# Designing a minibinder for a Crinkler effector protein

The target is a Crinkler effector protein N-terminal domain-containing protein from Hyaloperonospora arabidopsidis.

Target sequence: MVQVTLLCAIVGLPRCVSAVKIDTNEVVGILKKAIKEDNAVDVRCDARKLRLFLAKKDGVWLRDDGDLDKLIQTEGFLDGMEEMHASWRLGKPSLFDSGLFLEEDVVHVLVVLPRTMASPLGESITVGGVTIPV

Starting binder: SPPVWVNFYFEEDEPTKLRTIVVDENGEIRVDEYDVLVDPKRPGGSSYGLVRLAIDAKKLTPGKHWLVVINYKAKYYLIRDFVVN

Backbone model:
Amino acid sequence: MVQVTLLCAIVGLPRCVSAVKIDTNEVVGILKKAIKEDNAVDVRCDARKLRLFLAKKDGVWLRDDGDLDKLIQTEGFLDGMEEMHASWRLGKPSLFDSGLFLEEDVVHVLVVLPRTMASPLGESITVGGVTIPV
Amino acid sequence: SPPVWVNFYFEEDEPTKLRTIVVDENGEIRVDEYDVLVDPKRPGGSSYGLVRLAIDAKKLTPGKHWLVVINYKAKYYLIRDFVVN
Repeated sequence: MVQVTLLCAIVGLPRCVSAVKIDTNEVVGILKKAIKEDNAVDVRCDARKLRLFLAKKDGVWLRDDGDLDKLIQTEGFLDGMEEMHASWRLGKPSLFDSGLFLEEDVVHVLVVLPRTMASPLGESITVGGVTIPV
Repeated sequence: SPPVWVNFYFEEDEPTKLRTIVVDENGEIRVDEYDVLVDPKRPGGSSYGLVRLAIDAKKLTPGKHWLVVINYKAKYYLIRDFVVN
């Protein structure tokens, strides 16, 4: 039983990197639930709808530095990156090298939200102190 | 001047006509356009469900703004804040 801390960055939400403590015997589906719990304000969908990717591009792990948010929002950035499937155990040898958790500022997981972050349409919308009739 | 690009999550898999509204930090409506066609497979791609909208910078002032996107057909809206420098 090995507990690790995974740095998870949500694509499309600037500066939204959270640290999730989890046992490597747990499956990726449990990681999705943990990510939602840590980010409940921003993640309003069913946790199962989250898509998780190893934060490794061309063999190089991403870093939580000043350019991270801009880099991961680049069109096509996720092309060729490995998606983590919900049934995989986090201890699966192909996911994380053991030495990785000793490195500073490594981002382990990219989180892609489903397209459904919208609100039901009513008679009006209030924004910025202004009421917009629908 | 170059447009101001604003990203938002787009639920539709097909081209959709939207109403787009921009409100500035003083409560002024700077943009209110109907029938704005957004194609999830055109500008900016949609690898993550994100699309981007080009907003005429001449209609904006420096400061915080809110983009309101209304999809009348699917009966939802969303709001994205952004900053104009």

None of these binders has been made or tested, so every structure and binding effect is a prediction.

## Binder strands facing the target's C-terminal stretch

On the binder's strand 2, I21 packs on target I132, while T20 has no steady contact with the target. Would the binder be expected to bind better or worse after T20I+I21V?

Result: Better, by prediction. V21 still packs on target I132, and I20 makes no steady contact. Elsewhere, binder V4 gains packing on target R44, binder E11 a salt bridge with target R115, and binder R80 a hydrogen bond to the backbone of target P114. The benefit may be indirect, and neither replacement can be credited alone. This variant becomes the parent sequence, the best design so far, against which the next variant is compared.

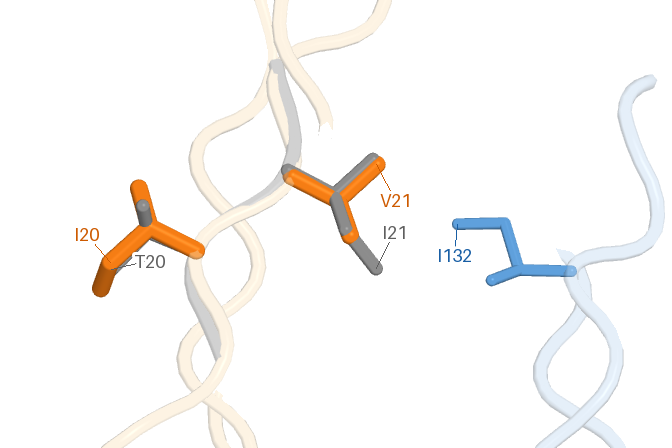
T20I+I21V near target I132, with the old binder laid onto the new pose; old side chains are gray, new ones orange and target residues blue. Here and below, any dashes link polar atoms that lie close in one sampled model; the text goes by what most predictions agree on, which may be fewer bonds.

Binder R80, on strand 7, hydrogen-bonds to the backbone of target P114. Statement: R80Q would impair recognition of the target. True?

Result: Not true; predicted recognition improves greatly. Q80 gives up that bond and only grazes target T116, so its contacts do not explain the gain. Possibly a neutral side chain is more comfortable than a positive one near target R115. R80Q joins the parent sequence.

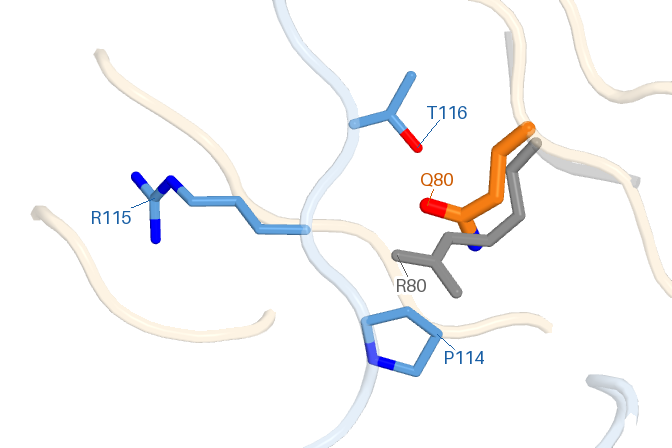
R80Q beside target P114, R115 and T116.

On strand 1, binder Y9 hydrogen-bonds to the backbone of target L113 and packs on target L113, P114 and R115. So if I introduce Y9F, does binding go down?

Result: Yes, predicted binding drops. F9 retains only the packing on target R115. Phenylalanine lacks just the hydroxyl, which suggests that this group both supplies the hydrogen bond and holds the ring against its neighbors. Y9 stays.

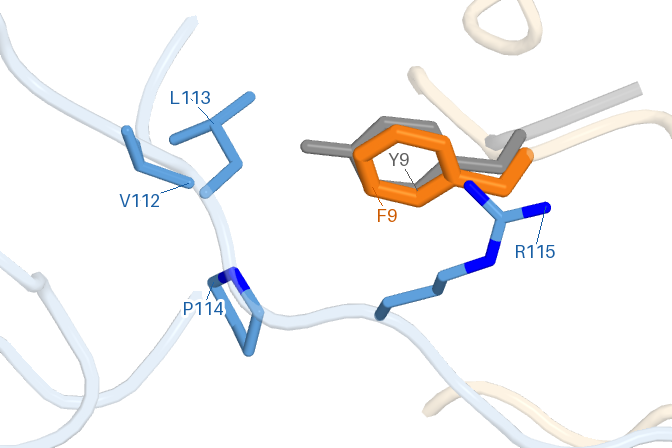
Y9F beside target V112, L113, P114 and R115.

Binder Y76, on strand 7, rests against target A118. Would the binder be predicted to bind better or worse after Y76L?

Result: Neither; the prediction is similar. L76 also packs on target A118, whose small side chain probably offers too little surface to reward an aromatic ring. The parent sequence is unchanged.

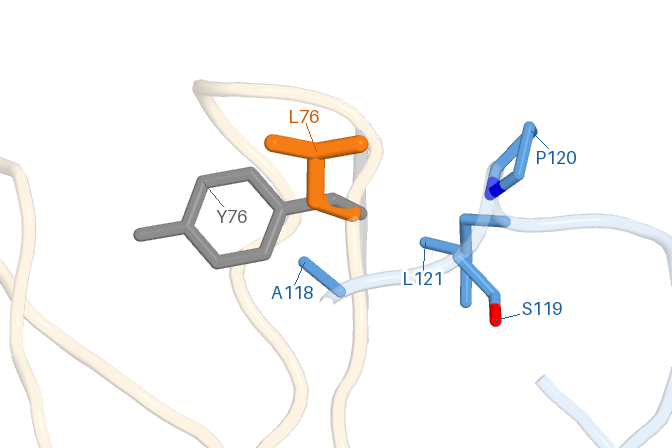
Y76L beside target A118, S119, P120 and L121.

## The binder's loops and first two strands

Binder V23, on strand 2, packs on target V127 and V130, and binder S46, in a loop, just brushes target Q73. Statement: V23I+S46Y would impair recognition. True?

Result: Not true; computed recognition stays steady. I23 packs on target V130 and I132, and Y46 reaches target L13 and P14. However, neither I23 nor binder V68 now packs on target V127, so gains and losses may cancel. Neither replacement is kept.

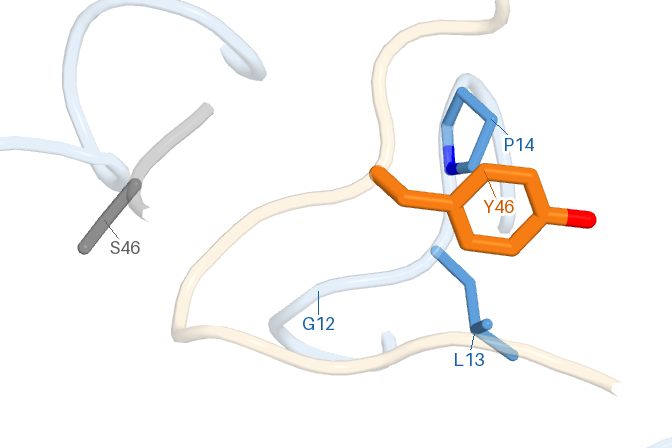
S46Y near target G12, L13 and P14, with the old binder laid onto the new pose.

Binder E11, in a loop, forms a salt bridge with target R115. If I reverse its charge with E11K, does binding go down?

Result: No, it is predicted to hold steady. K11 has no lasting contact with the target. The bridge apparently adds little, perhaps because water competes for both charges and a flexible lysine can turn away. The parent sequence keeps E11.

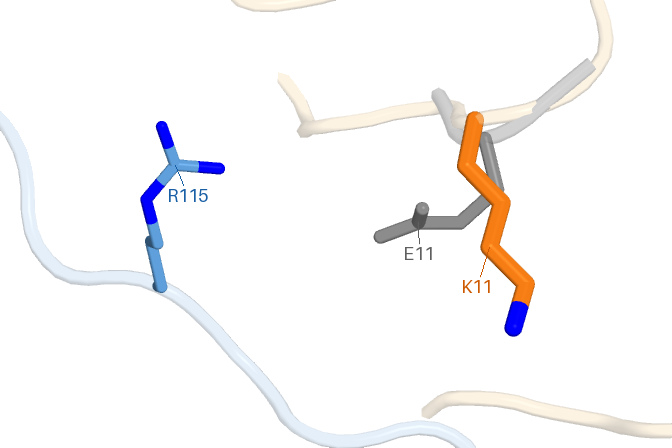
E11K beside target R115.

Another binder loop residue, I29, packs on target V130. Would the binder bind better or worse after I29T?

Result: Much worse, according to the prediction. T29 scarcely reaches target V130. Binder R19 also loses its hydrogen bond to the backbone of target P133, although binder Q80 gains one to target T116. A smaller, more polar side chain probably covers the valine poorly and loosens the hold on the target's tail. I29 stays.

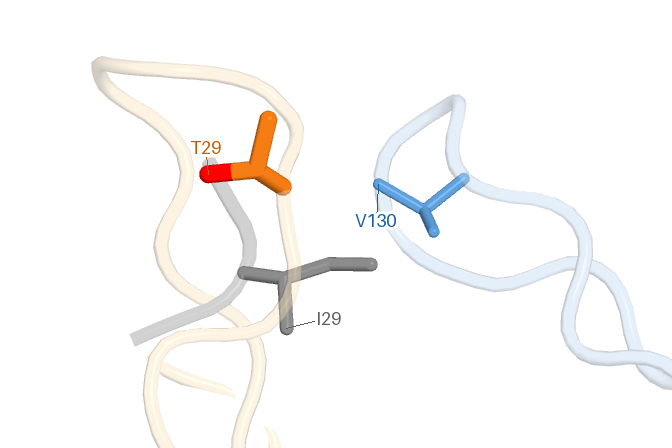
I29T beside target V130.

Binder Y9 lies against target L113, P114 and R115 and hydrogen-bonds to the L113 backbone. Statement: Y9V would impair recognition. True?

Result: True; predicted recognition is severely impaired. V9 packs only on target R115. The loss is larger than with phenylalanine, suggesting that the ring's size and reach matter in addition to the hydroxyl. The variant is dropped.

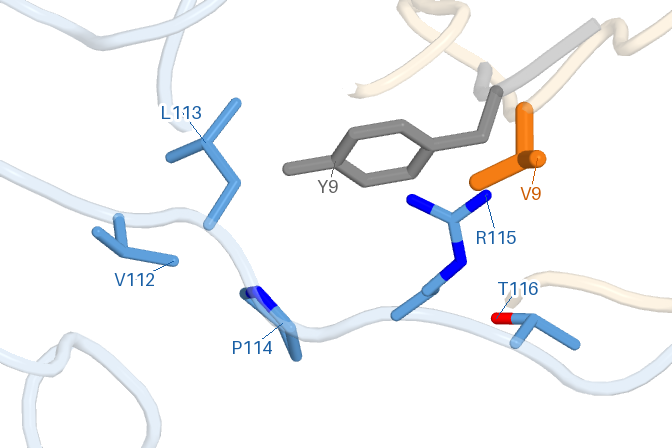
Y9V beside target V112, L113, P114, R115 and T116.

Binder V6, on strand 1, lightly touches target R44, while binder K75, on strand 7, makes a backbone-to-backbone hydrogen bond with target L121. So if I introduce V6K+K75R, does binding go down?

Result: Yes, predicted binding drops sharply, and the pose shifts. R75 keeps the backbone bond and adds packing on target L121, but K6 has no steady contact. Strand 1 loses V4's packing on target R44, W5's backbone hydrogen bond with that residue, and N7's bond to the backbone of target D42. Repulsion between K6 and target R44 is plausible, though the pair of replacements leaves the cause uncertain. Both are discarded.

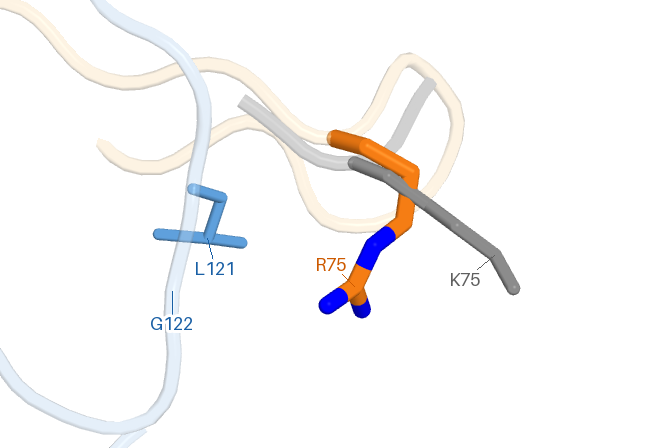
K75R near target L121 and G122, with the old binder laid onto the new pose.

Binder R42 sits in a loop and has no steady contact with the target. Would the binder be expected to bind better or worse after R42K?

Result: Neither; binding is predicted to be similar. K42 makes no steady contact either, and exchanging one positive side chain for another probably changes little here. The parent sequence stands.

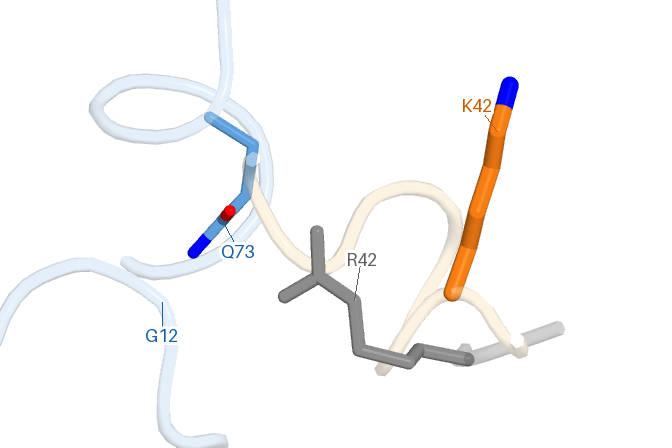
Binder R42K near target G12 and Q73.

Binder Y72, in the loop between strands 6 and 7, packs on target L121 and V134. Statement: Y72L would impair recognition. True?

Result: True; modelled recognition suffers badly. L72 only skims both residues, so leucine seems too short to cover them as the ring does. Binder E11 also loses its salt bridge with target R115, but E11K suggests that this matters little. Y72 is retained.

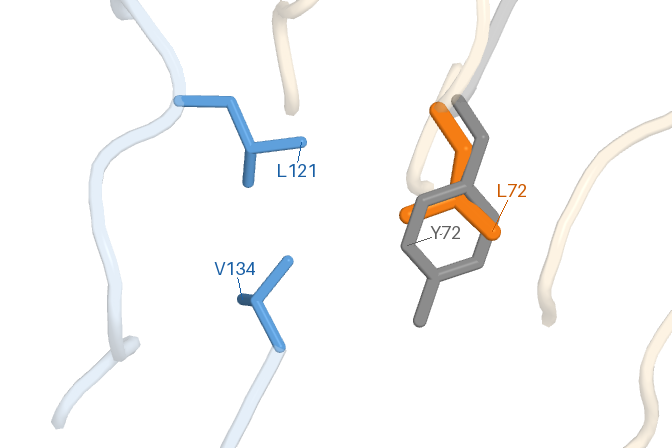
Y72L beside target L121 and V134.

## The binder's strands 5 to 7

Binder I70, on strand 6, packs on target L121 and I125, and binder I79, on strand 7, packs on target V127. If I introduce I70M+I79V, does binding go down?

Result: No, the prediction holds steady. M70 keeps both contacts, while the shorter V79 only brushes target T116 and V127. Binder L78 gains packing on target A118. This nonpolar surface seems to tolerate some reshaping, but the pair is not carried forward.

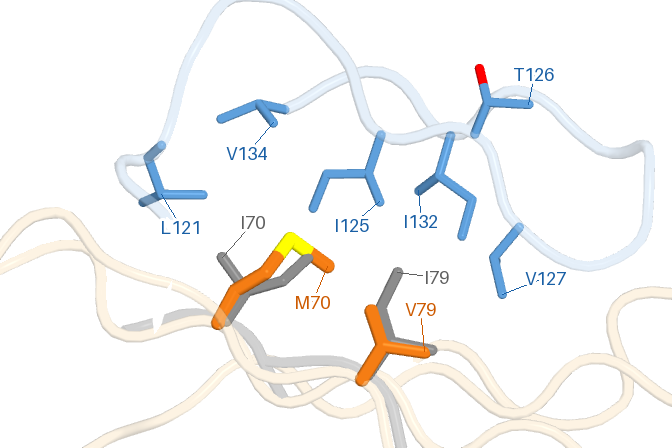
I70M+I79V among target L121, I125, T126, V127, I132 and V134.

Binder Y76 packs on target A118. Would the binder bind better or worse after Y76M?

Result: Neither; computed binding is about the same. M76 lies along target A118, S119 and P120, yet the wider contact brings no advantage, perhaps because it buries little additional surface. Y76 remains.

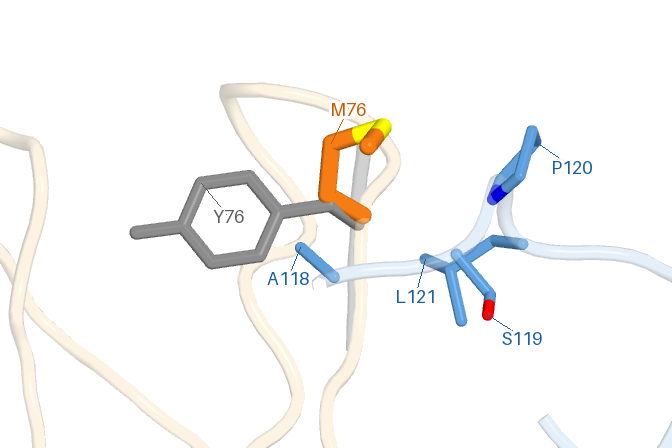
Y76M beside target A118, S119, P120 and L121.

On strand 5, binder R52 forms a salt bridge with target D42. Statement: R52E would impair recognition. True?

Result: True; a large loss is predicted. E52 pairs with target R44 instead, and binder L78 gains packing on target T116. Meanwhile, binder V4 and W5 lose their contacts with target R44, and binder Y9 loses its bond to the backbone of target L113. The glutamate may be repelled by target D42 and draw R44 away from strand 1. R52 stays.

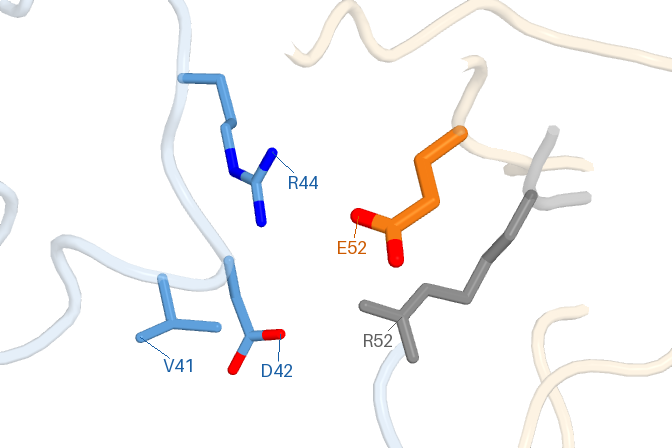
R52E beside target V41, D42 and R44.

Binder R52 pairs with target D42, and binder Y72 packs on target L121 and V134. So if I introduce R52N+Y72F, does binding go down?

Result: Yes, predicted binding drops. N52 has no steady contact, whereas F72 keeps both packing partners. Losing the positive charge near target D42 is a possible cause, but an effect of the missing tyrosine hydroxyl cannot be excluded. Neither replacement is adopted.

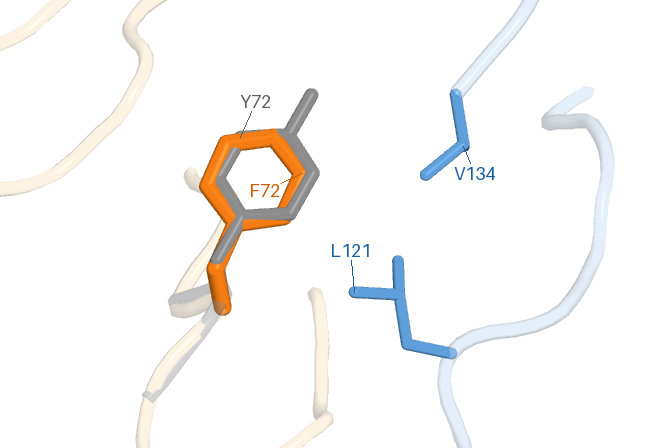
Y72F beside target L121 and V134.

## Strand 1 and the contacts around target A118 to V130

Binder Y9 hydrogen-bonds to the backbone of target L113 and packs on target L113 to R115. Binder G27, in a loop, grazes target G128 and V130. Would the modelled binder bind better or worse after Y9K+G27R?

Result: Far worse, by prediction. No reliable binding arrangement emerges, so new contacts cannot be assigned. Losing tyrosine fits the other results at position 9, and lysine may be repelled by target R115, but arginine could also crowd the space that glycine leaves open. The parent sequence is unchanged.

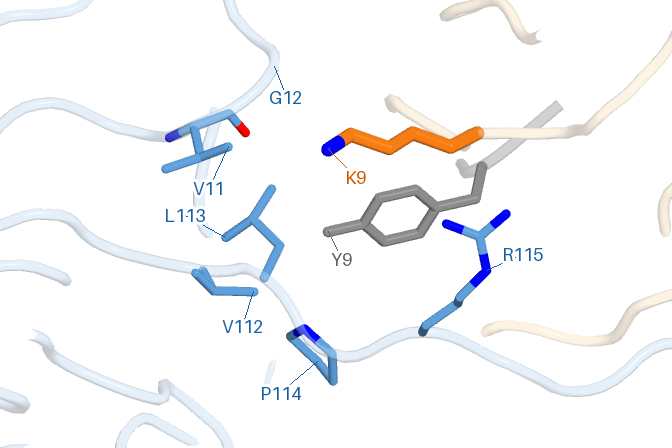
Y9K near target V11, G12, V112, L113, P114 and R115, with the variant laid onto the earlier design's pose.

Binder I70 contacts target L121 and I125, and binder I79 contacts target V127. Statement: I70L+I79L would impair recognition. True?

Result: Not true; recognition is expected to stay steady. Both leucines keep those contacts. Binder L78 gains packing on target A118, while binder V68 loses it on target V127. Nonpolar character probably counts for more here than exact branching. The isoleucines stay.

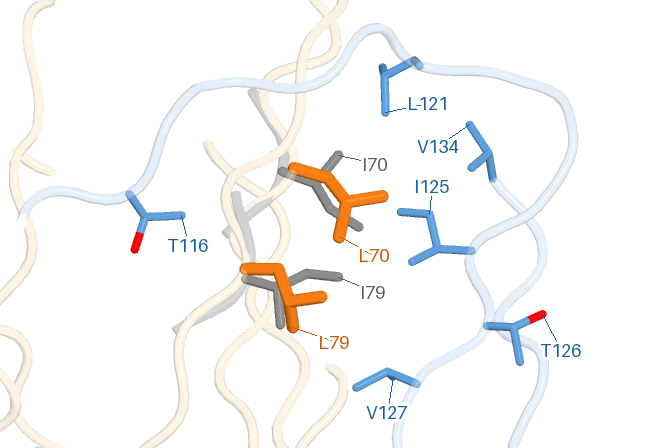
I70L+I79L among target T116, L121, I125, T126, V127 and V134.

On strand 1, binder N7 hydrogen-bonds to the backbone of target D42. If I introduce N7H, does binding go down?

Result: No, modelled binding holds steady. H7 trades the hydrogen bond for packing on target L13 and D42, and binder R52 loses its salt bridge with target D42. The new packing may compensate; in any case, that bridge does not appear indispensable. N7 is kept.

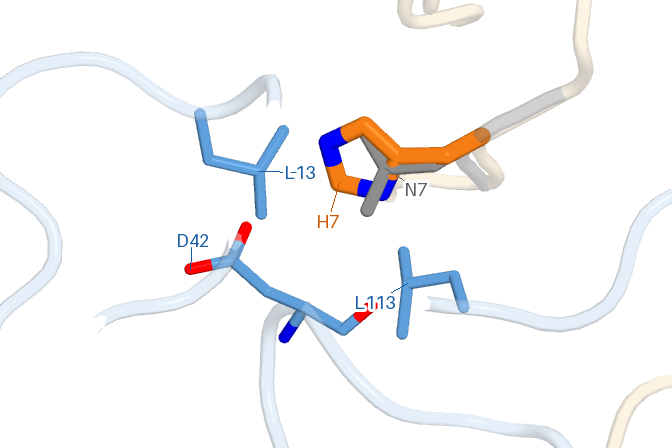
N7H beside target L13, D42 and L113.

Binder Y76 sits against target A118. Would the binder bind better or worse with a negative charge there, from Y76E?

Result: Neither; the prediction is again similar. E76 still packs on target A118. Since leucine, methionine and glutamate are all tolerated, this side chain is probably exposed enough for its chemistry to matter little. The replacement is not kept.

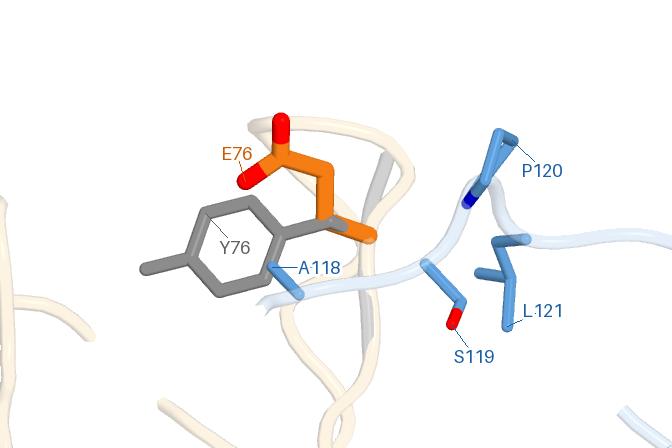
Y76E beside target A118, S119, P120 and L121.

## What this target wants from a binder

The best design overall carries T20I+I21V+R80Q. It is predicted to bind far better than the starting binder, and its modelled interface is a confident one.

Final binder: SPPVWVNFYFEEDEPTKLRIVVVDENGEIRVDEYDVLVDPKRPGGSSYGLVRLAIDAKKLTPGKHWLVVINYKAKYYLIQDFVVN

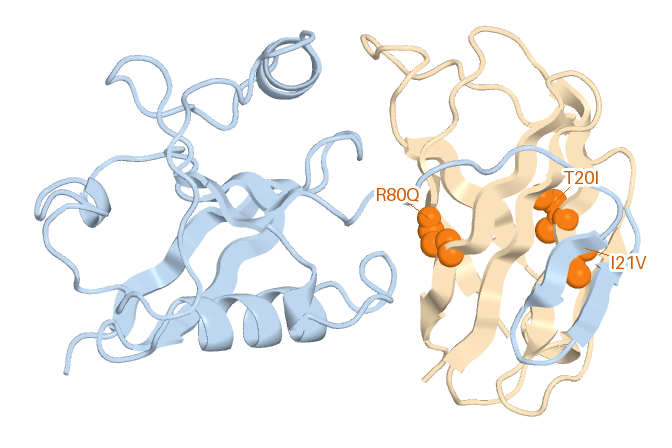
The final complex, with the target pale blue, the binder pale orange and side chains that differ from the start as orange spheres.

The predictions favor broad nonpolar cover for the target's C-terminal stretch. Binder V21, V23, I29, W66, V68, I70, Y72, Y77 and I79 together pack on target L121, I125, V127, V130, I132 and V134. Position 29 does best with a sizable hydrophobic side chain and position 72 with an aromatic ring, while 70 and 79 accept the nonpolar alternatives tried. Binder K75 and Y77 add backbone hydrogen bonds with target L121 and S119.

Around target L113 to R115, the predictions favor tyrosine at binder position 9, with both ring and hydroxyl, and neutral glutamine over arginine at 80. Around target D42 and R44, they favor arginine at 52 and undisturbed contacts from binder V4 and W5. In the final model, binder F82 and V83 also engage target R44, and binder D81 pairs with target K49.

Binder positions 11, 42 and 76 appear tolerant, and extra contacts alone do not guarantee a predicted gain. The changes to avoid are removing Y9, shrinking I29 or Y72, and placing a negative charge at 52. V6K+K75R, R52N+Y72F and Y9K+G27R are also disfavored, although the share of each replacement within those pairs is unresolved.